The target is DNA fragmentation factor subunit beta from the woodlouse Armadillidium nasatum, possibly a single domain of it.

Target sequence: MLYIYHSHYFNRSENNPELRLCSATGLFHCFGDFQSPQCHSKHVINPYKSREERIIFSTWNFDHVIEKSRSIIPLVRKAIEENPNKLTVNTDYLFELLFEHLRRTESKLRGNLKLVNIVCHNKNPHNLGCDKRKLIYEEFSEPKELHRAKKIRL

The site is a largely helical surface, with a hydrophobic patch formed by L94, F95, L98 and F99 and charges at K68, R77 and D92. The binder is an 87-residue minibinder that lays its first helix across this patch and its second alongside target R77, I80 and V89.

Starting binder: PSILEKIHAIVQFFLSDFDSDDDDVSDDDIKVLIKLLAHLTSILKRLLANDDDFDEDDVNELISYVRKEYAKLKKKLDKRKKRKRKR

Co-folded model of the target and the binder:
Amino acid sequence: MLYIYHSHYFNRSENNPELRLCSATGLFHCFGDFQSPQCHSKHVINPYKSREERIIFSTWNFDHVIEKSRSIIPLVRKAIEENPNKLTVNTDYLFELLFEHLRRTESKLRGNLKLVNIVCHNKNPHNLGCDKRKLIYEEFSEPKELHRAKKIRL
Amino acid sequence: PSILEKIHAIVQFFLSDFDSDDDDVSDDDIKVLIKLLAHLTSILKRLLANDDDFDEDDVNELISYVRKEYAKLKKKLDKRKKRKRKR
């Protein structure tokens, strides 16, 4: 499902290549298994090239790895219910979980959306879950090194 | 994206689940979303009071949007309470 904050991923005219999932000509690569450096079958598609490829691309999957209803919403509920006056929701992390495609950096995997060919959609169960410490900070028990950043935070 | 843009996106995302499928959404899920919107409003009010980096008009516009959606959810919850009493 594409929302206003997902449409840039599919727009080949998007100027910032980090905000596109495709090349400037519209070529998309399947992400494959997030535990592998690339899709083993090397699935690619260009929905801008032909009507046939556009139809096939509609069968590709674009969805959350850490599930919204099974993991994200229950953790948000728990945080709000346990300490409504003391907790600060980390909007940066929540935005990452909801709207950012997986990307590999030199040190870690970021994001939580995954674009894959349908064959790669039914991959093995994963042990990834929301990192509670990233999602929610207690306002009165923040680490000391975050104290200076408080002037530029929520 | 700025924190205002992120909050706007988060609100729109959660609201999209409740616009298209009223009967499949539990009362508890509506209550959680109401509490989340109240919390995000609190964050926005603190930005308005404490952070000179943001345009007051932009922050107030987003507060108004979130309050409007909050009111819609409260109405939806009230309607569902009335339906349950008639059963």

All structures here are computed, and every effect on binding is a prediction, not a measurement.

## Variant 1: K6W

K6W makes predicted affinity much lower. In the first helix, binder K6 forms a salt bridge with target D92 and rests against F95. Tryptophan adds bulk and cannot pair with the carboxylate, which may be why no reliable binding mode emerges. We keep the starting design.

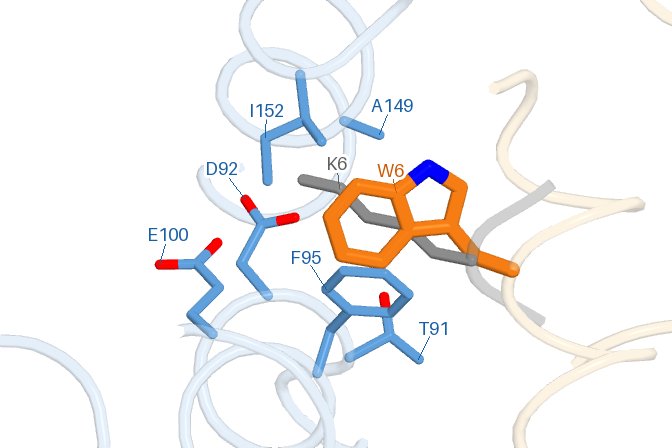
K6W near target T91, D92 and F95, with the old side chain gray, the new one orange and target residues blue. These views use one predicted model apiece and draw its polar contacts as dashes; the text goes by what most predictions agree on, which may be fewer bonds.

## Variant 2: H8V, L47Y

With H8V and L47Y, predicted affinity is lower, and both are dropped. Binder position 8 only grazes target Y5 with either side chain. L47 has no consistent partner, whereas the tyrosine reaches target K150. The binder also shifts, pulling its I10 off target L98 and its F14 off K68, so the new peripheral contact may come at the expense of central packing.

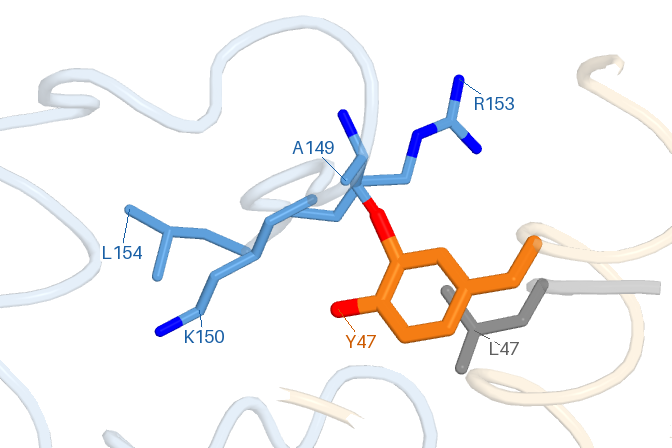
L47Y near target A149, K150, R153 and L154.

## Variant 3: K6V, H8R

Pairing K6V with H8R lowers predicted affinity, and the starting design stays. Valine keeps the contact with target F95 and adds T91, but gives up the D92 salt bridge. Arginine at position 8 loses the histidine's faint touch on target Y5. The missing charge pair is the likelier cause, as with K6W, though the mutations are not separated.

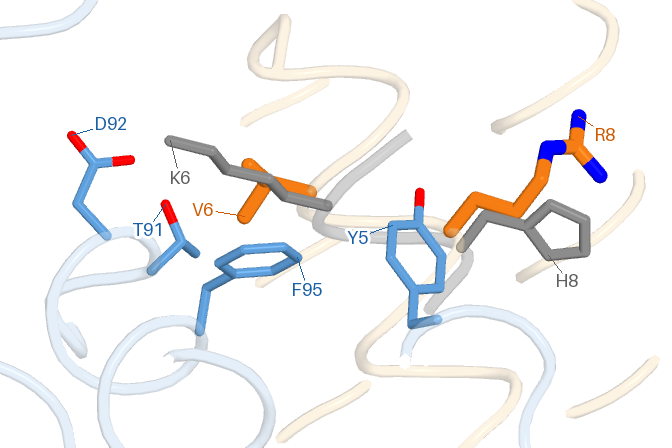
K6V and H8R with target Y5, T91, D92 and F95.

## Variant 4: I10R, F13M

Predicted affinity is far lower for I10R with F13M, so neither is kept. Binder I10 sits against target T91, L94 and L98, while F13 covers Y3, H64, K68, L98 and F99. The variant has no dependable pose. Pushing a charge into the leucine patch and removing an aromatic ring could each be responsible.

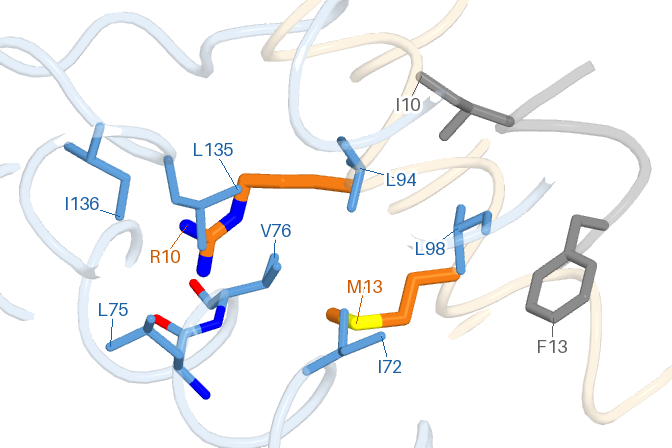
I10R and F13M laid onto the earlier pose, near target I72, L94 and L98.

## Variant 5: F18Y, D28K, H39R

F18Y, D28K and H39R together give higher predicted affinity, and this becomes the working design. Positions 18 and 28 make no stable target contact before or after. In the second helix, H39 touches target V89 and hydrogen-bonds to its backbone. The longer arginine lies along target I80, L87 and T88 and bonds to the backbone of N83, K86 and T88, while binder I43 gains contact with T88.

A guanidinium group suits a loop with exposed carbonyls, since it donates hydrogen bonds in several directions. That makes H39R the plausible source of the gain, although it is not tested alone.

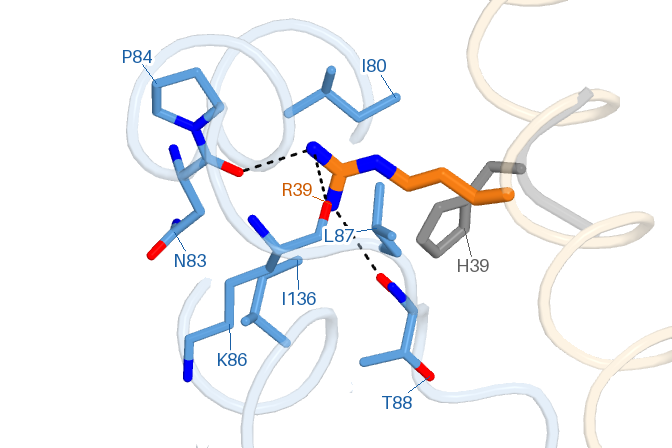
H39R beside target I80, N83, K86, L87 and T88.

## Variant 6: I3Y, S42Y

Adding I3Y and S42Y raises predicted affinity, and both carry forward. Binder I3 only brushes target T91; the tyrosine hydrogen-bonds to it and lies against T91 and P143. At position 42, serine's hydrogen bond to the target L87 backbone gives way to a ring resting on L87 and T88.

Elsewhere, binder F14 reaches target L94, R39 reaches V89, and D53 pairs with R148. Both tyrosines appear to extend the covered surface, but we cannot divide the credit.

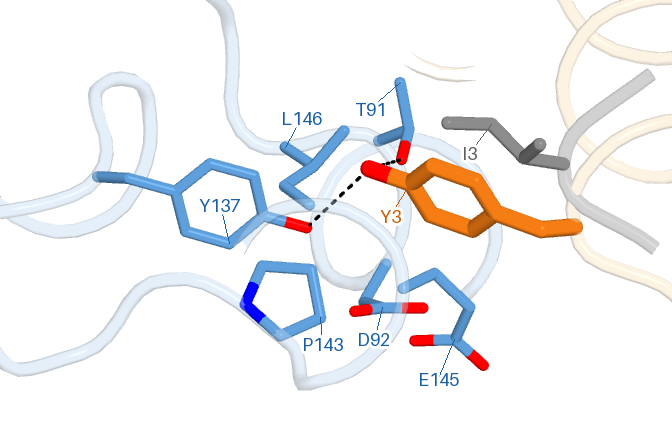
I3Y near target T91, D92 and P143.

## Variant 7: K31E

K31E leaves predicted affinity about the same and is not adopted. Neither side chain holds a target contact, which probably explains why a charge reversal is tolerated. Binder F14 loses target I72, and K28, which lies near the like-charged target R77 in the working design, moves away from it.

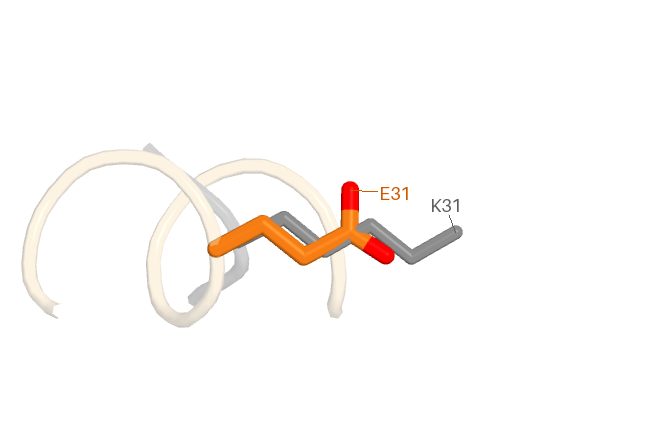
K31E, with no target residue close enough to draw.

## Variant 8: V32T

Predicted affinity is higher with V32T, which joins the working design. Threonine is nearly valine's shape and touches the same target residues, I73, V76 and R77. A hydroxyl might be more comfortable beside the arginine, but no new hydrogen bond appears, and the contacts do not explain the gain. Outlying interactions actually disappear: binder Y3 with target P143, D53 with R148, and F54 with E145.

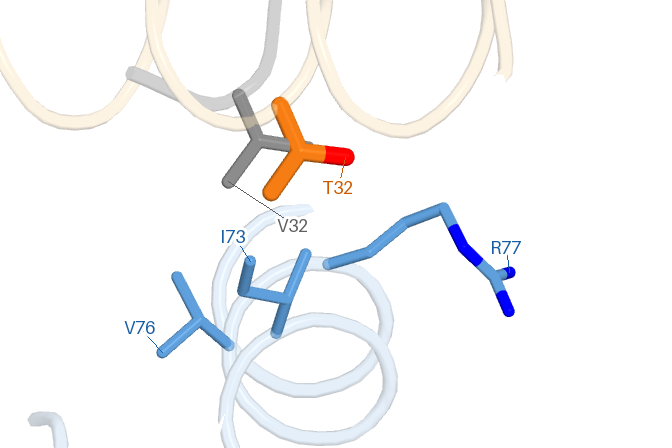
V32T against target I73, V76 and R77.

## Variant 9: F13D, D29N

The combination of F13D and D29N has much lower predicted affinity and is discarded. In the working design, binder F13 lies against target H64, K68, L98 and F99, with a backbone hydrogen bond to K68, and D29 touches I73. The variant docks differently, with D13 only skimming target I73 and R77, and N29 skimming I80 and E81. Replacing the ring with a small charged group probably unseats the first helix.

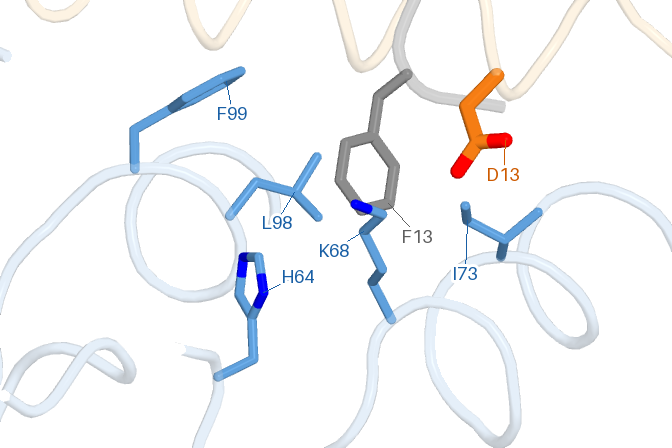
F13D with target H64, K68, I73, L98 and F99.

## Variant 10: D29N

On its own, D29N lowers predicted affinity, so aspartate stays. Asparagine preserves the contact with target I73, and binder K28 is no longer close to target R77; neither accounts for the drop. D29 pairs with R77 in the starting design, so its negative charge may still help at longer range.

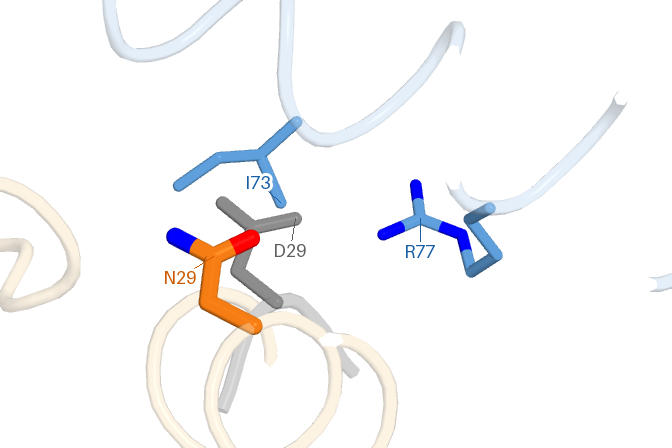
D29N near target I73 and R77.

## Variant 11: F13D, F54Y

F13D with F54Y gives far lower predicted affinity, and the working design is unchanged. Binder position 54, in a loop, has no lasting target contact either way. In a shifted pose, D13 keeps the backbone hydrogen bond to target K68, adds a salt bridge with it and touches L2 and F99, but loses H64 and L98. A new charge pair seems a poor exchange for the ring's packing.

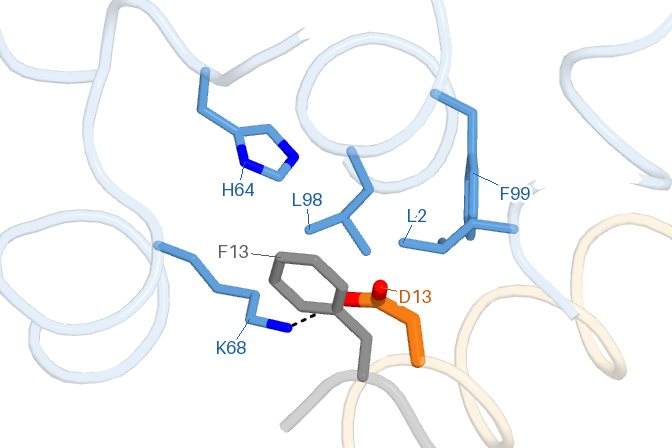
F13D among target L2, H64, K68, L98 and F99.

## Variant 12: Y3D, K6Y, L36V

Predicted affinity falls sharply with Y3D, K6Y and L36V, and none is retained. They remove the binder groups that hydrogen-bond to target T91 and pair with D92, and shorten the leucine that meets V89. D3 could also repel target D92. No credible complex is modeled, so the individual costs are unknown.

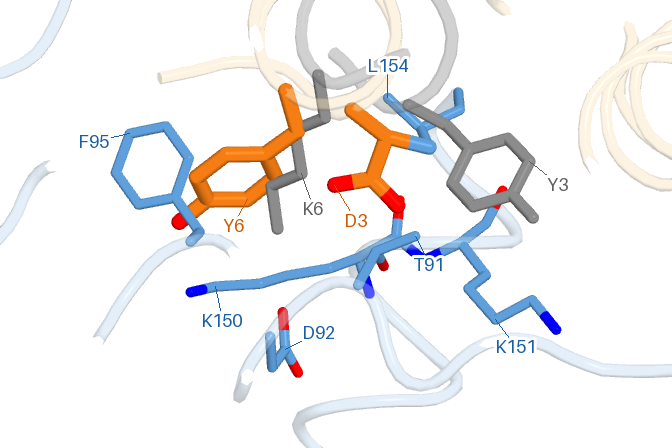
Y3D and K6Y near target T91, D92 and F95.

## Variant 13: Y42R

Y42R alone makes predicted affinity much lower, so tyrosine stays. The ring spans target L87 and T88, whereas arginine touches only L87. Binder R39 also loses its contact with L87 and its hydrogen bond to the T88 backbone, and F14 leaves target L94. This suggests that Y42 helps seat R39, a job for which a flexible, like-charged neighbor is poorly suited.

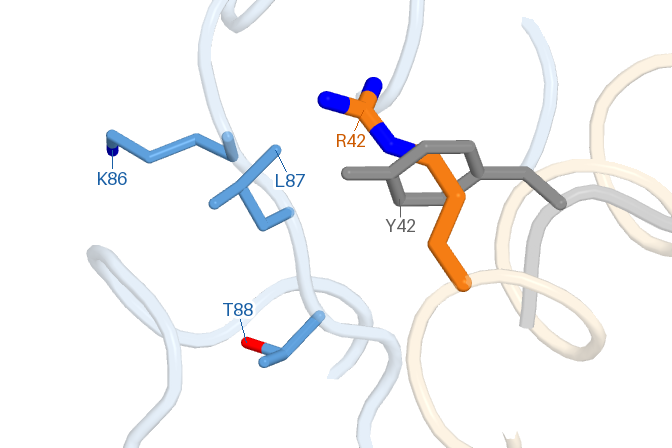
Y42R beside target K86, L87 and T88.

## Variant 14: K6I, L36Y, R39Y

For K6I, L36Y and R39Y, predicted affinity is far lower, and all are set aside. Isoleucine cannot pair with target D92, tyrosine at 36 may crowd V89, and tyrosine at 39 cannot reproduce arginine's spread of backbone hydrogen bonds. These remain inferences, because the variant finds no trustworthy pose.

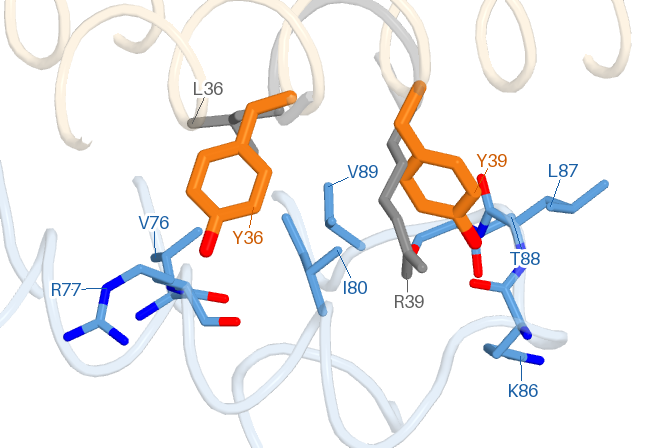
L36Y and R39Y laid onto the earlier pose, near target I80, L87, T88 and V89.

## Variant 15: A9M, R39K, I43Q

A9M, R39K and I43Q leave predicted affinity essentially unchanged and are not carried forward. Methionine keeps alanine's contacts with target F95 and F99 but loses Y5. Lysine retains target I80, V89 and the K86 backbone bond, giving up N83, L87 and T88. Glutamine holds isoleucine's contacts with target T88 and V89 and adds a hydrogen bond to the V89 backbone.

Binder L33 gains target I73, while Y3 loses its hydrogen bond to T91 and Y42 loses T88. Gains and losses may simply cancel.

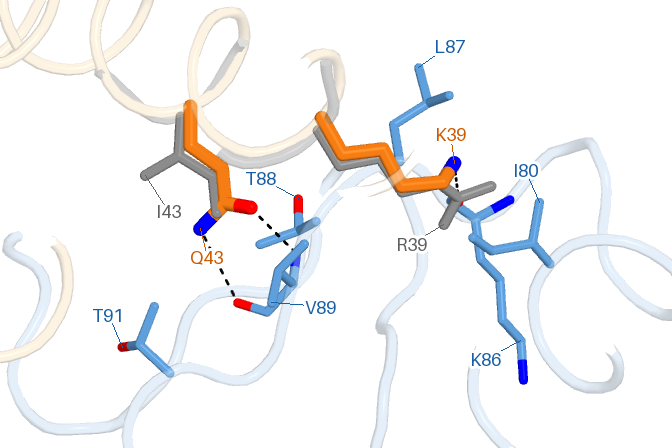
R39K and I43Q near target I80, K86, T88 and V89, with the old binder laid onto the new pose.

## Variant 16: F14L, K28R, R39Q

Predicted affinity is much lower with F14L, K28R and R39Q, so the working design stands. Leucine keeps target K68, I73 and L98 but misses I72 and L94, which F14 reaches. R28 stays against target R77 and adds a salt bridge with E81. Q39 loses arginine's backbone hydrogen bonds and only grazes target L87, T88 and V89.

Binder F13 picks up target M1, but Y42 and I43 both leave T88, and Y3 loses its bond to T91. A weaker hold on both the loop and the hydrophobic patch probably outweighs the new contacts.

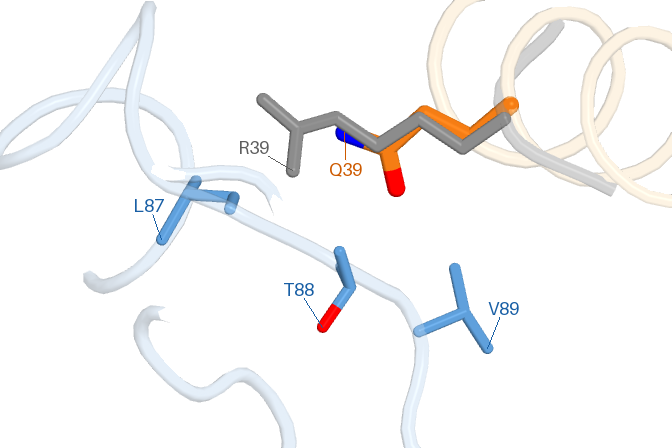
R39Q near target L87, T88 and V89, with the old binder laid onto the new pose.

## Variant 17: F54Y

F54Y makes no appreciable difference to predicted affinity and is not kept. The pose shifts, but neither ring settles on the target. This points to F13D as the cause of the loss in variant 11.

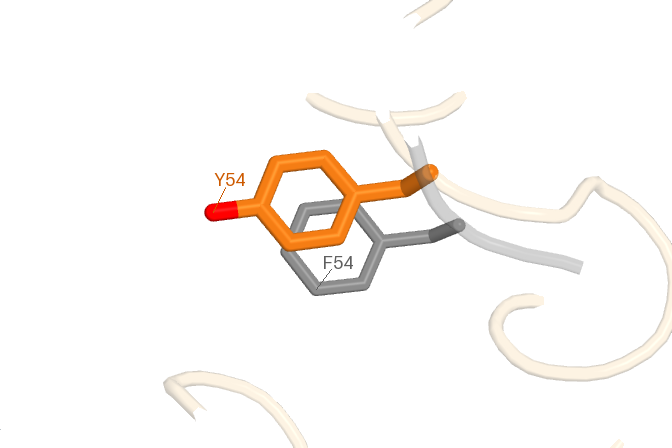
F54Y, with no target residue near enough to show.

## What this target wants

The best design is variant 8, carrying I3Y, F18Y, D28K, V32T, H39R and S42Y. Its predicted affinity is much higher than the start's, and its interface is modeled with confidence.

Final binder: PSYLEKIHAIVQFFLSDYDSDDDDVSDKDIKTLIKLLARLTYILKRLLANDDDFDEDDVNELISYVRKEYAKLKKKLDKRKKRKRKR

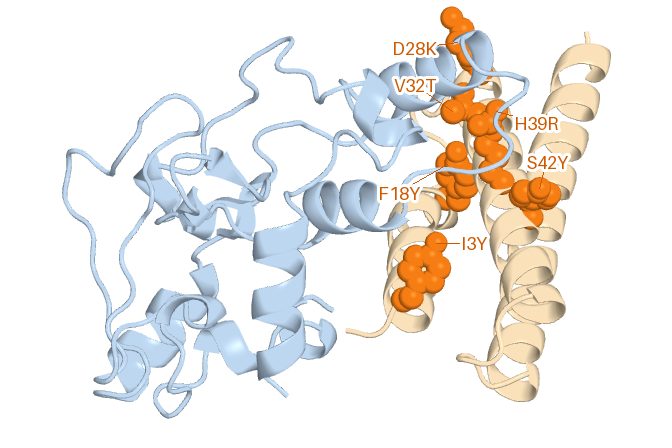
The final complex, with the target pale blue, the binder pale orange and side chains that differ from the start as orange spheres.

On the binder's first helix, the predictions favor I10 and the aromatic F13 and F14 over the hydrophobic surface around target L98. Around these, they favor keeping K6 paired with target D92 and Y3 against T91, while D17 pairs with K68.

On the second helix, they favor a long, positive hydrogen-bond donor at 39 for the backbone of target N83 to T88. Arginine makes the fullest contacts, and lysine is tolerated alongside other mutations. Tyrosine suits position 42, threonine is preferred to valine at 32, and aspartate to asparagine at 29. The substitutions tried at 31 and 54, which lack steady target contacts, change little.

The predictions argue against charges at binder 10, 13 or 42, and against trading K6 or R39 for uncharged side chains, although much of that evidence comes from combined mutations.